Target, a VRR-NUC domain-containing protein: MPGIQGIGGVFVKEKIIEQKFRAAVRTAGGVAVKFVSPGLDGMPDRLALLPGGRMAFVEVKAPGKKPRPLQEARHRMLRRLGFQVYVLDDEKQIGGIIDEIQST

Starting design, a 77-residue minibinder: DVDEMEFTIYLYRQGDNYLVVLEDENGNQLRVIVPASKLMPEFLRVVPKLAEKMSKLVREQPGEKIDIDYTLEELLA

Folding the sequences together gives this model.
Amino acid sequence: MPGIQGIGGVFVKEKIIEQKFRAAVRTAGGVAVKFVSPGLDGMPDRLALLPGGRMAFVEVKAPGKKPRPLQEARHRMLRRLGFQVYVLDDEKQIGGIIDEIQST
Amino acid sequence: DVDEMEFTIYLYRQGDNYLVVLEDENGNQLRVIVPASKLMPEFLRVVPKLAEKMSKLVREQPGEKIDIDYTLEELLA
Repeated sequence: MPGIQGIGGVFVKEKIIEQKFRAAVRTAGGVAVKFVSPGLDGMPDRLALLPGGRMAFVEVKAPGKKPRPLQEARHRMLRRLGFQVYVLDDEKQIGGIIDEIQST
Repeated sequence: DVDEMEFTIYLYRQGDNYLVVLEDENGNQLRVIVPASKLMPEFLRVVPKLAEKMSKLVREQPGEKIDIDYTLEELLA
């Protein structure tokens, strides 16, 4: 039964990365909240909130997937305004992302 | 447990203001209106404060429906 790893497999891997990120943020004493902004398309889908009022926007993607062009434009806008924005497409990034948020 | 709670932030434009809503999985809501010109400077302060207040209210008032409007000043005081 090989090979149902196409579209379904990509969505499953993205959800696994998201779930591990949420768990890691909670272990660090924070919460990863959903972010919904009707009328402001392309915004990141998560906010990571950590102790000390530290936060970052996080865009979760399946392995190897890149943000859409509008998402990239929104990420650049947010960074110009001074927000931290991460694209998370590999669970190995999770620890480093959390460490960077906590260092600021 | 509070550790399993999922929060969602909704951001709605209302004329010259934004309505920022924090909602938990049980439909409890805390809301604050922020002038549109101040949204980005205040976002770093507003979101963590809403999450902090919701976590505290849920812990202190278990089973009670939480549905509160804040002014920006009340929230950040």

The site centres on an exposed strand of the target, V31 to V36. The binder's first strand pairs with it through backbone hydrogen bonds from F7, I9 and L11. The acidic loop leading into that strand faces target arginines R22, R26 and R46, while the binder's first helix covers a hydrophobic patch formed by target F35, L47, L49, M55, L81 and F83. All structures and changes in binding described here are computed, and none has been measured.

The first variant is E4Y+E6K+P48M. In the starting binder, E4 grazes target R26, E6 forms salt bridges with target R22 and R46 and rests against K34, and the helix residue P48 has no lasting contact. The variant is expected to be a weaker binder and is set aside. It cannot be placed reliably on the target. Removing acidic groups and adding a lysine beside arginines is a plausible cause, although the mutations are not tested separately here.

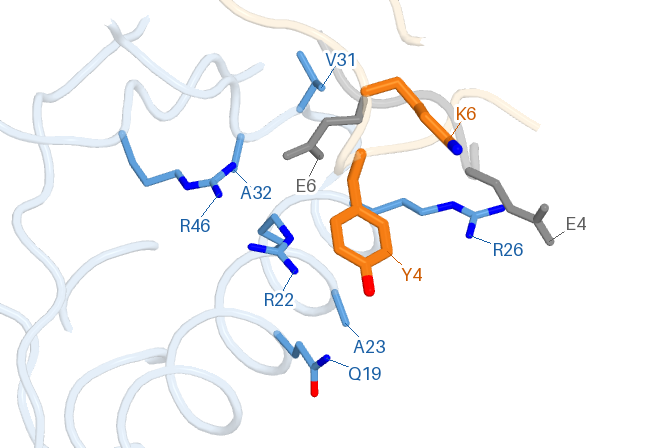
Binder mutations E6K and E4Y near target R22, R26 and R46, with old side chains in gray, new ones in orange and target residues in blue. These views use one predicted model apiece and draw its polar contacts as dashes; the text counts only contacts that most of the models share.

E4D+I9L shortens the loop residue at the edge of target R26 and changes a strand residue that lies against target F35. Predicted affinity rises, and this variant becomes the running best. Binder D4 forms a salt bridge with target R22, while L9 keeps the F35 contact and the backbone bonds to target K34 and V36. The gain could come from better charge pairing, from the shape of leucine, or from both.

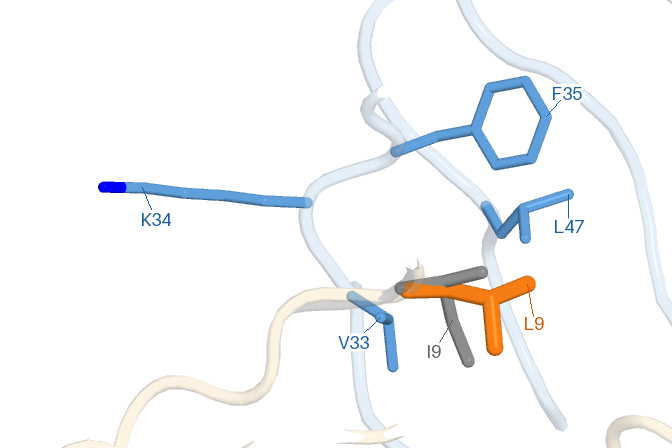
Binder mutation I9L among target V33, K34, F35 and L47.

L11F enlarges a strand residue that touches target F35 and S37 and pairs with the backbone of V36. The mutation is predicted to be harmful and is not kept. No dependable bound structure emerges, but the rigid ring may be too bulky for this end of the strand pairing.

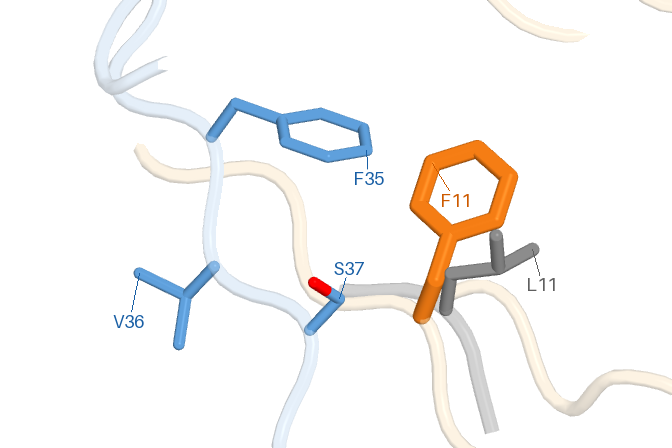
Binder mutation L11F beside target F35, V36 and S37.

D3M replaces a loop aspartate that holds target R26 through a salt bridge and a backbone hydrogen bond. Predicted affinity is about the same, so the running best keeps D3. The methionine only brushes R26, which suggests that these peripheral bonds add little, perhaps because water competes for them.

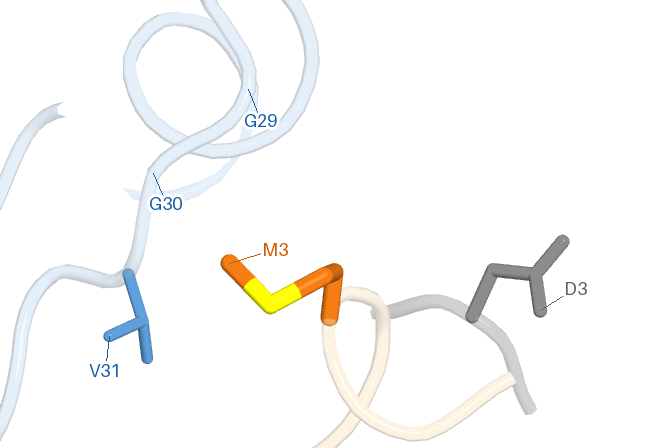
Binder mutation D3M near target G29, G30 and V31, with the old binder superimposed on the new pose.

T8Q alters a threonine in the middle of the paired strand, where it sits against target K34 and V36. Predicted affinity falls, and T8 stays. The variant has no well-defined binding mode. Threonine is short and β-branched, a shape that favors strands, and the longer, more flexible glutamine may support the pairing less well.

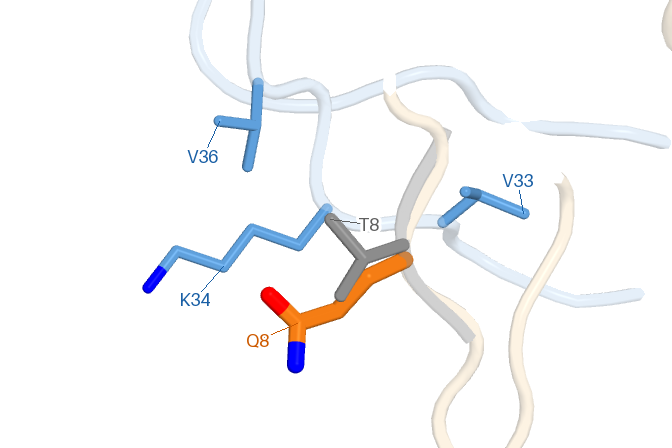
Binder mutation T8Q with target V33, K34 and V36.

P48R puts a long, charged side chain in place of a helix proline that touches target G53 in the running best. The change is predicted to be harmless but brings no gain, and it is not carried forward. The arginine also touches G53. Elsewhere, binder L11 gains a backbone bond to target G39 and binder L44 loses contact with target F83, shifts that may offset each other.

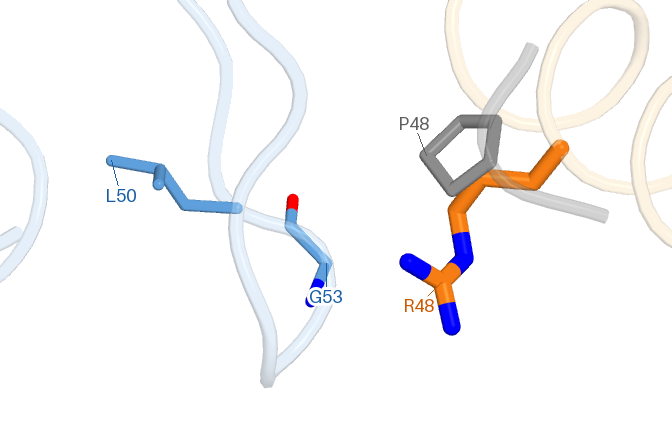
Binder mutation P48R next to target L50 and G53.

F7Y+L9V+P48M changes the strand and helix together. Beforehand, binder F7 covers target V31 and V33, binder L9 meets target F35, and binder P48 meets target G53. This variant is expected to be a weaker binder and is dropped. The backbone pairing survives, but Y7 leaves both valines, V9 touches target V33 instead of F35, and M48 finds no stable partner. Binder F43 also loses target M55, F57 and F83, suggesting a poorly seated helix, though no single mutation can be blamed.

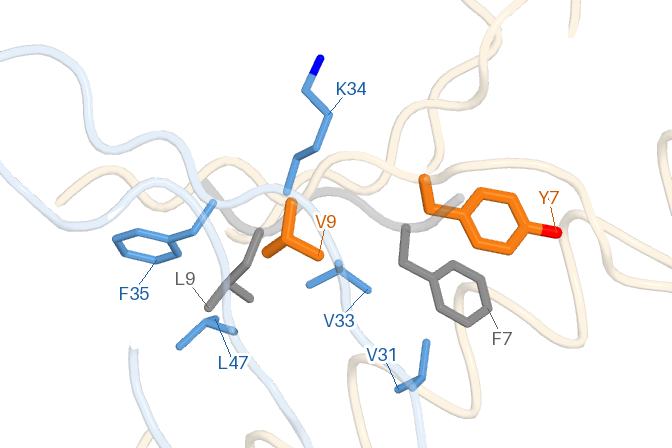
Binder mutations L9V and F7Y with target V31, V33, F35 and L47.

F7M exchanges the ring over target V31 and V33 for a flexible, nonpolar chain. It is predicted to be helpful and joins E4D and I9L in the running best. Binder M7 touches the same valines and keeps the backbone bond to target K34, so the contacts alone do not explain the gain.

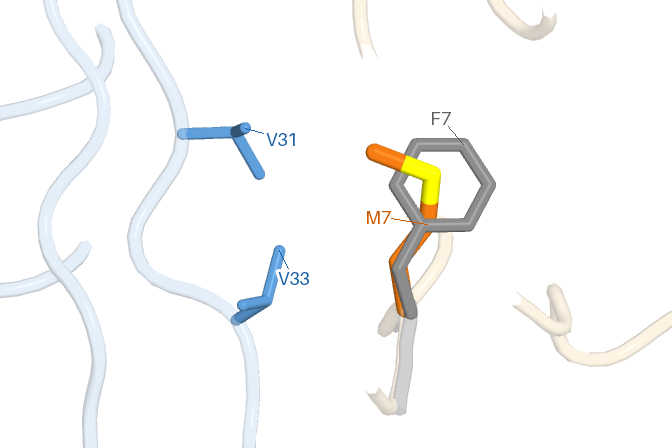
Binder mutation F7M beside target V31 and V33.

E6Y replaces the loop glutamate that bridges target R22 and R46 and leans on K34. Predicted affinity falls, and the mutation is discarded. The tyrosine lies against R22 and hydrogen-bonds to it, but the salt bridges are gone. Binder M7 also loses target V31, and binder M40 loses target F83. A neutral hydroxyl appears to be a poor substitute for a carboxylate between arginines.

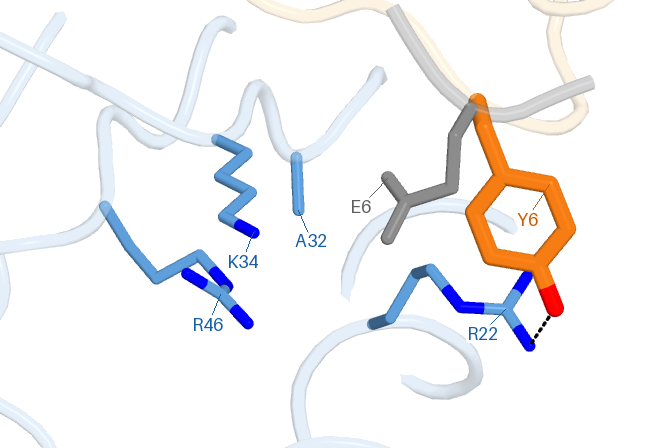
Binder mutation E6Y among target R22, A32, K34 and R46.

E6M places a slender, nonpolar side chain at the same position, where the glutamate pairs with target R22 and R46. It is predicted to be harmful, so E6 remains. The methionine contacts target R22 and K34 without forming salt bridges. Binder L9 gains target L47, but binder M7, L11 and F43 lose target V31, S37 and F35, respectively. Together with E6Y, this points to negative charge as the useful feature of position 6.

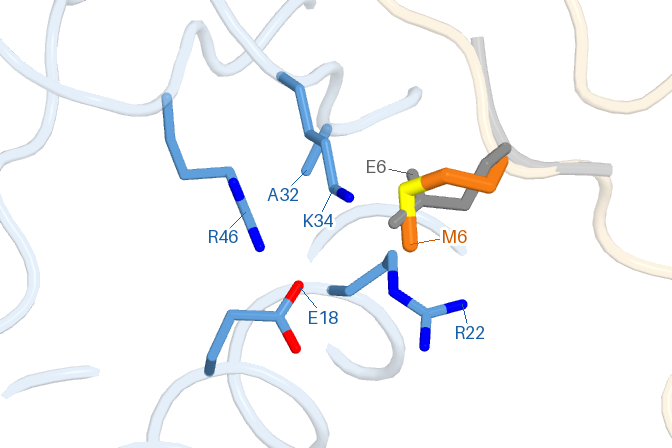
Binder mutation E6M with target E18, R22, K34 and R46.

M7Y+L44M changes the strand residue on target V31 and V33 and a helix residue on target M55 and F83. Predicted affinity is essentially unchanged, and the running best stands. Both new side chains keep the partners of the old ones. Tyrosine can therefore cover the valines in this setting, so its failure to do so in F7Y+L9V+P48M probably depends on the accompanying mutations.

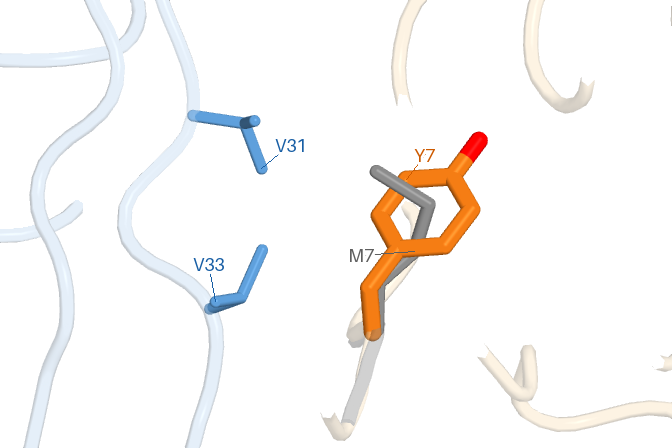
Binder mutation M7Y next to target V31 and V33.

P48M, now on its own, replaces the proline that touches target G53 and M55. The variant is expected to be a stronger binder and becomes the running best. Binder M48 reaches target L49, G53 and R54. Binder L11 adds a backbone bond to target G39 and a contact with target L40, and binder Y18 meets G39, although binder L44 loses target F83. Since arginine gave no gain in an earlier background, nonpolar packing seems a likelier reason than proline removal alone. The earlier combinations containing P48M show that a useful mutation can be hidden by its context.

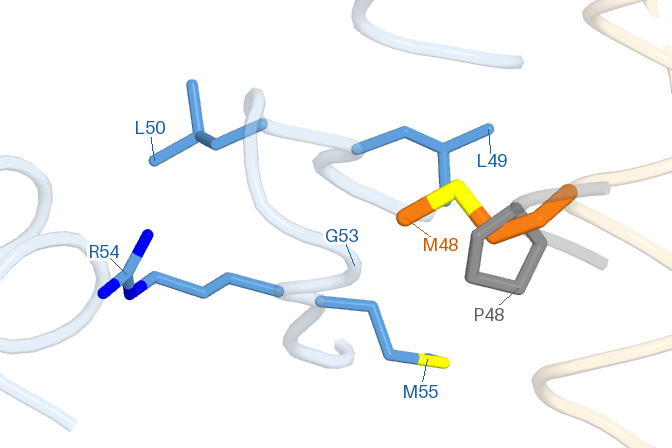
Binder mutation P48M with target L49, G53, R54 and M55.

T8L puts a larger hydrophobic residue in place of the threonine lying across target K34 and V36. Predicted affinity falls sharply, and T8 is retained. No reliable complex is obtained. With both polar glutamine and nonpolar leucine disfavored, the position seems to need something particular to threonine, such as its small size, β-branching or hydroxyl group.

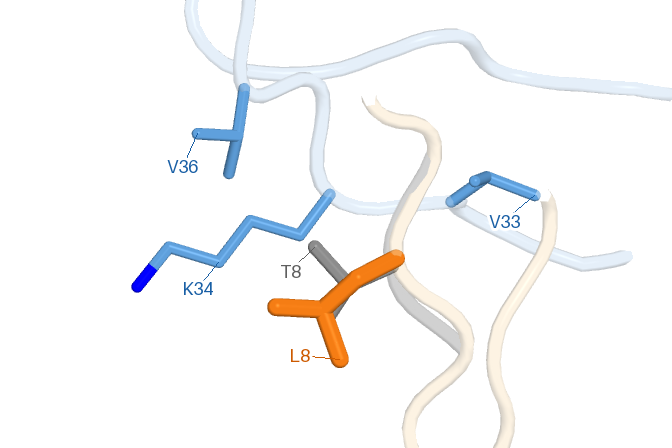
Binder mutation T8L beside target V33, K34 and V36.

L9K+L44Y alters a strand leucine that contacts target F35 and L47 and a helix leucine that contacts target M55. The pair is predicted to be very harmful and is not adopted. Its position on the target is too uncertain to assign contacts. Burying a lysine's charge among hydrophobic residues is usually costly, which makes L9K the likelier cause, although this variant does not isolate it.

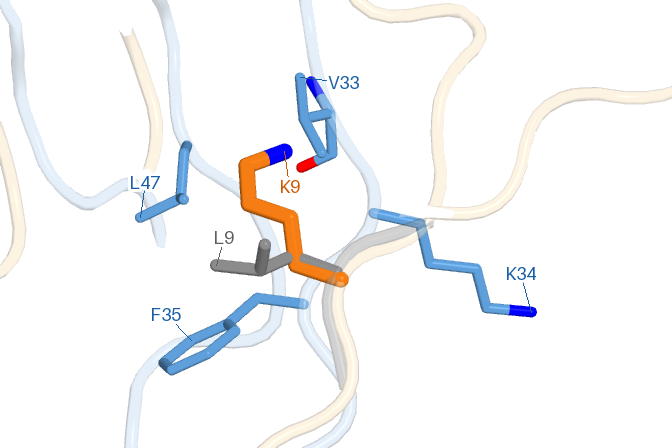
Binder mutation L9K near target V33, F35 and L47, with the variant superimposed on the earlier design's pose.

D4W+M7I+F43M spans the loop, strand and helix. In the running best, binder D4 bonds to target R22 and R26, binder M7 covers target V31 and V33, and binder F43 nestles among target F35, L47, M55, F57 and F83. The variant is expected to be a far weaker binder and is set aside. W4 rests on target A23 and R26 without the salt bridge, I7 keeps only its backbone pairing, and M43 just grazes F83. Contacts with target G39 and L40 also disappear. Loss of the ring that fills the hydrophobic patch may well matter most, but any of the mutations could contribute.

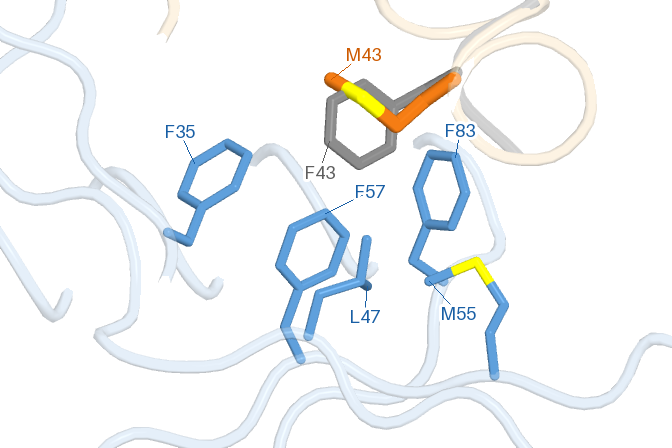
Binder mutation F43M among target F35, L47, M55, F57 and F83.

L9F+L11F makes both of these strand leucines aromatic. Binder L9 touches target F35 and L47, and binder L11 touches target F35, S37 and L40. Predicted affinity falls steeply, so the leucines stay. F9 contacts target V33 in place of its former side-chain partners, while F11 loses L40 and the backbone bond to target G39. In line with L11F alone, the space around F35 appears to suit aliphatic side chains on the strand better than rings.

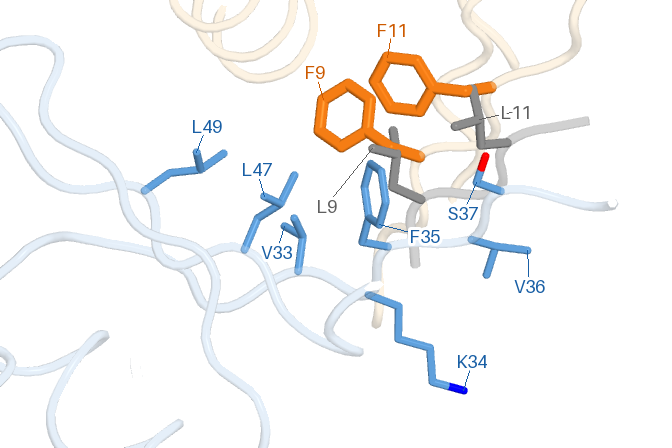
Binder mutations L11F and L9F with target V33, F35, S37, L47 and L49.

L9V+L44Y+A51V shrinks the strand residue on target F35 and L47 and enlarges two helix residues, one against target M55 and the other only just reaching target L49. Predicted affinity rises, and all three mutations enter the running best. Binder V9 touches target V33 and F35, and binder V51 reaches target V31. Binder Y44 spreads over target L49, G53, R54 and M55 and hydrogen-bonds to the backbone of L50. Meanwhile, binder M7 leaves V31 and V33, and binder L11 trades its packing against target S37 for a backbone hydrogen bond. L9V and L44Y each appeared in a disfavored combination, so the gain may reflect a joint fit between a smaller strand residue and larger helix residues.

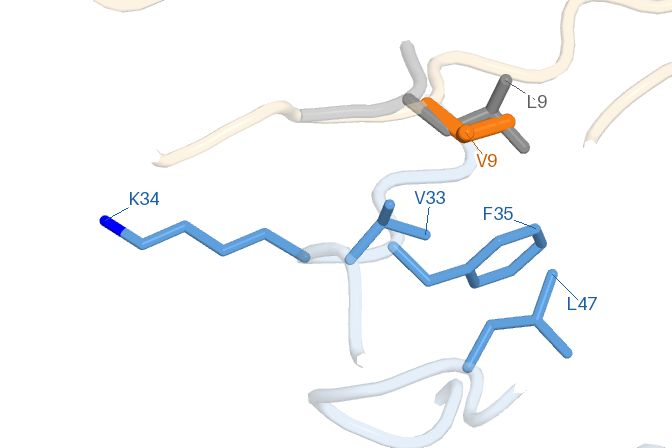
Binder mutation L9V beside target V33, K34, F35 and L47.

R59K swaps one basic residue for another at a helix position with no persistent target contact. The mutation is predicted to be neutral, and R59 is kept. The lysine does not engage the target either, as might be expected of a conservative change away from the interface.

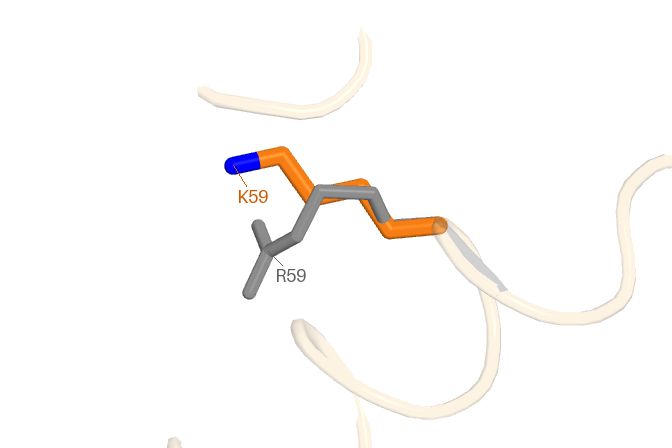
Binder mutation R59K, with no target residue close enough to be drawn.

The best design overall is E4D+F7M+I9V+L44Y+P48M+A51V relative to the start. It has a confidently modelled interface and is expected to be a far stronger binder than the starting design.

Final design: DVDDMEMTVYLYRQGDNYLVVLEDENGNQLRVIVPASKLMPEFYRVVMKLVEKMSKLVREQPGEKIDIDYTLEELLA

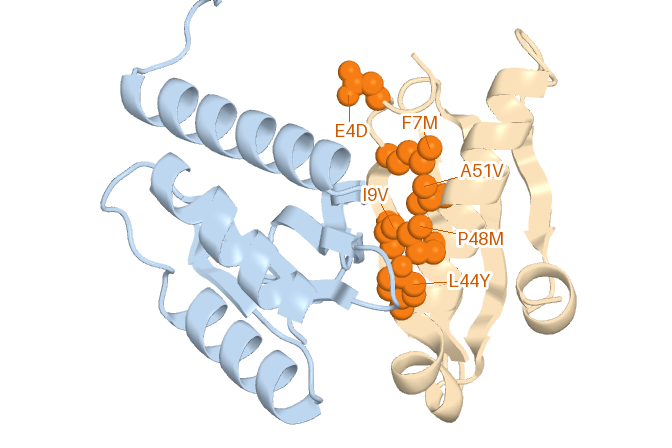
The whole final complex, with the target in pale blue, the binder in pale orange and side chains that differ from the start as orange spheres.

The predictions favor a binder whose residues 7 to 11 pair with the backbone of target K34 and V36. Along this strand they prefer threonine at position 8 to glutamine or leucine, and leucine at 11 to phenylalanine. Position 9 suits an aliphatic residue, leucine or valine depending on its neighbours, whereas variants with lysine or phenylalanine there fare very poorly. Position 7 is more permissive, with methionine preferred to phenylalanine and tyrosine tolerated in one setting. In the preceding loop, the predictions favor negative charge facing the target's arginines, most clearly glutamate at position 6 for R22 and R46. Aspartate at 4 fits the same pattern, while the charge at 3 appears dispensable.

On the binder's helix, the favored design covers the hydrophobic patch with M40, F43 and V47 and extends that surface toward target L49 with methionine at 48. Tyrosine at 44 and valine at 51 are favored in combination with valine at 9, and the case for a ring at 43 also rests on a combined variant. The predictions argue against removing the charge at position 6, replacing T8 with a longer side chain, putting rings or charge on the strand next to target F35, and loosening the helix's cover of the hydrophobic patch.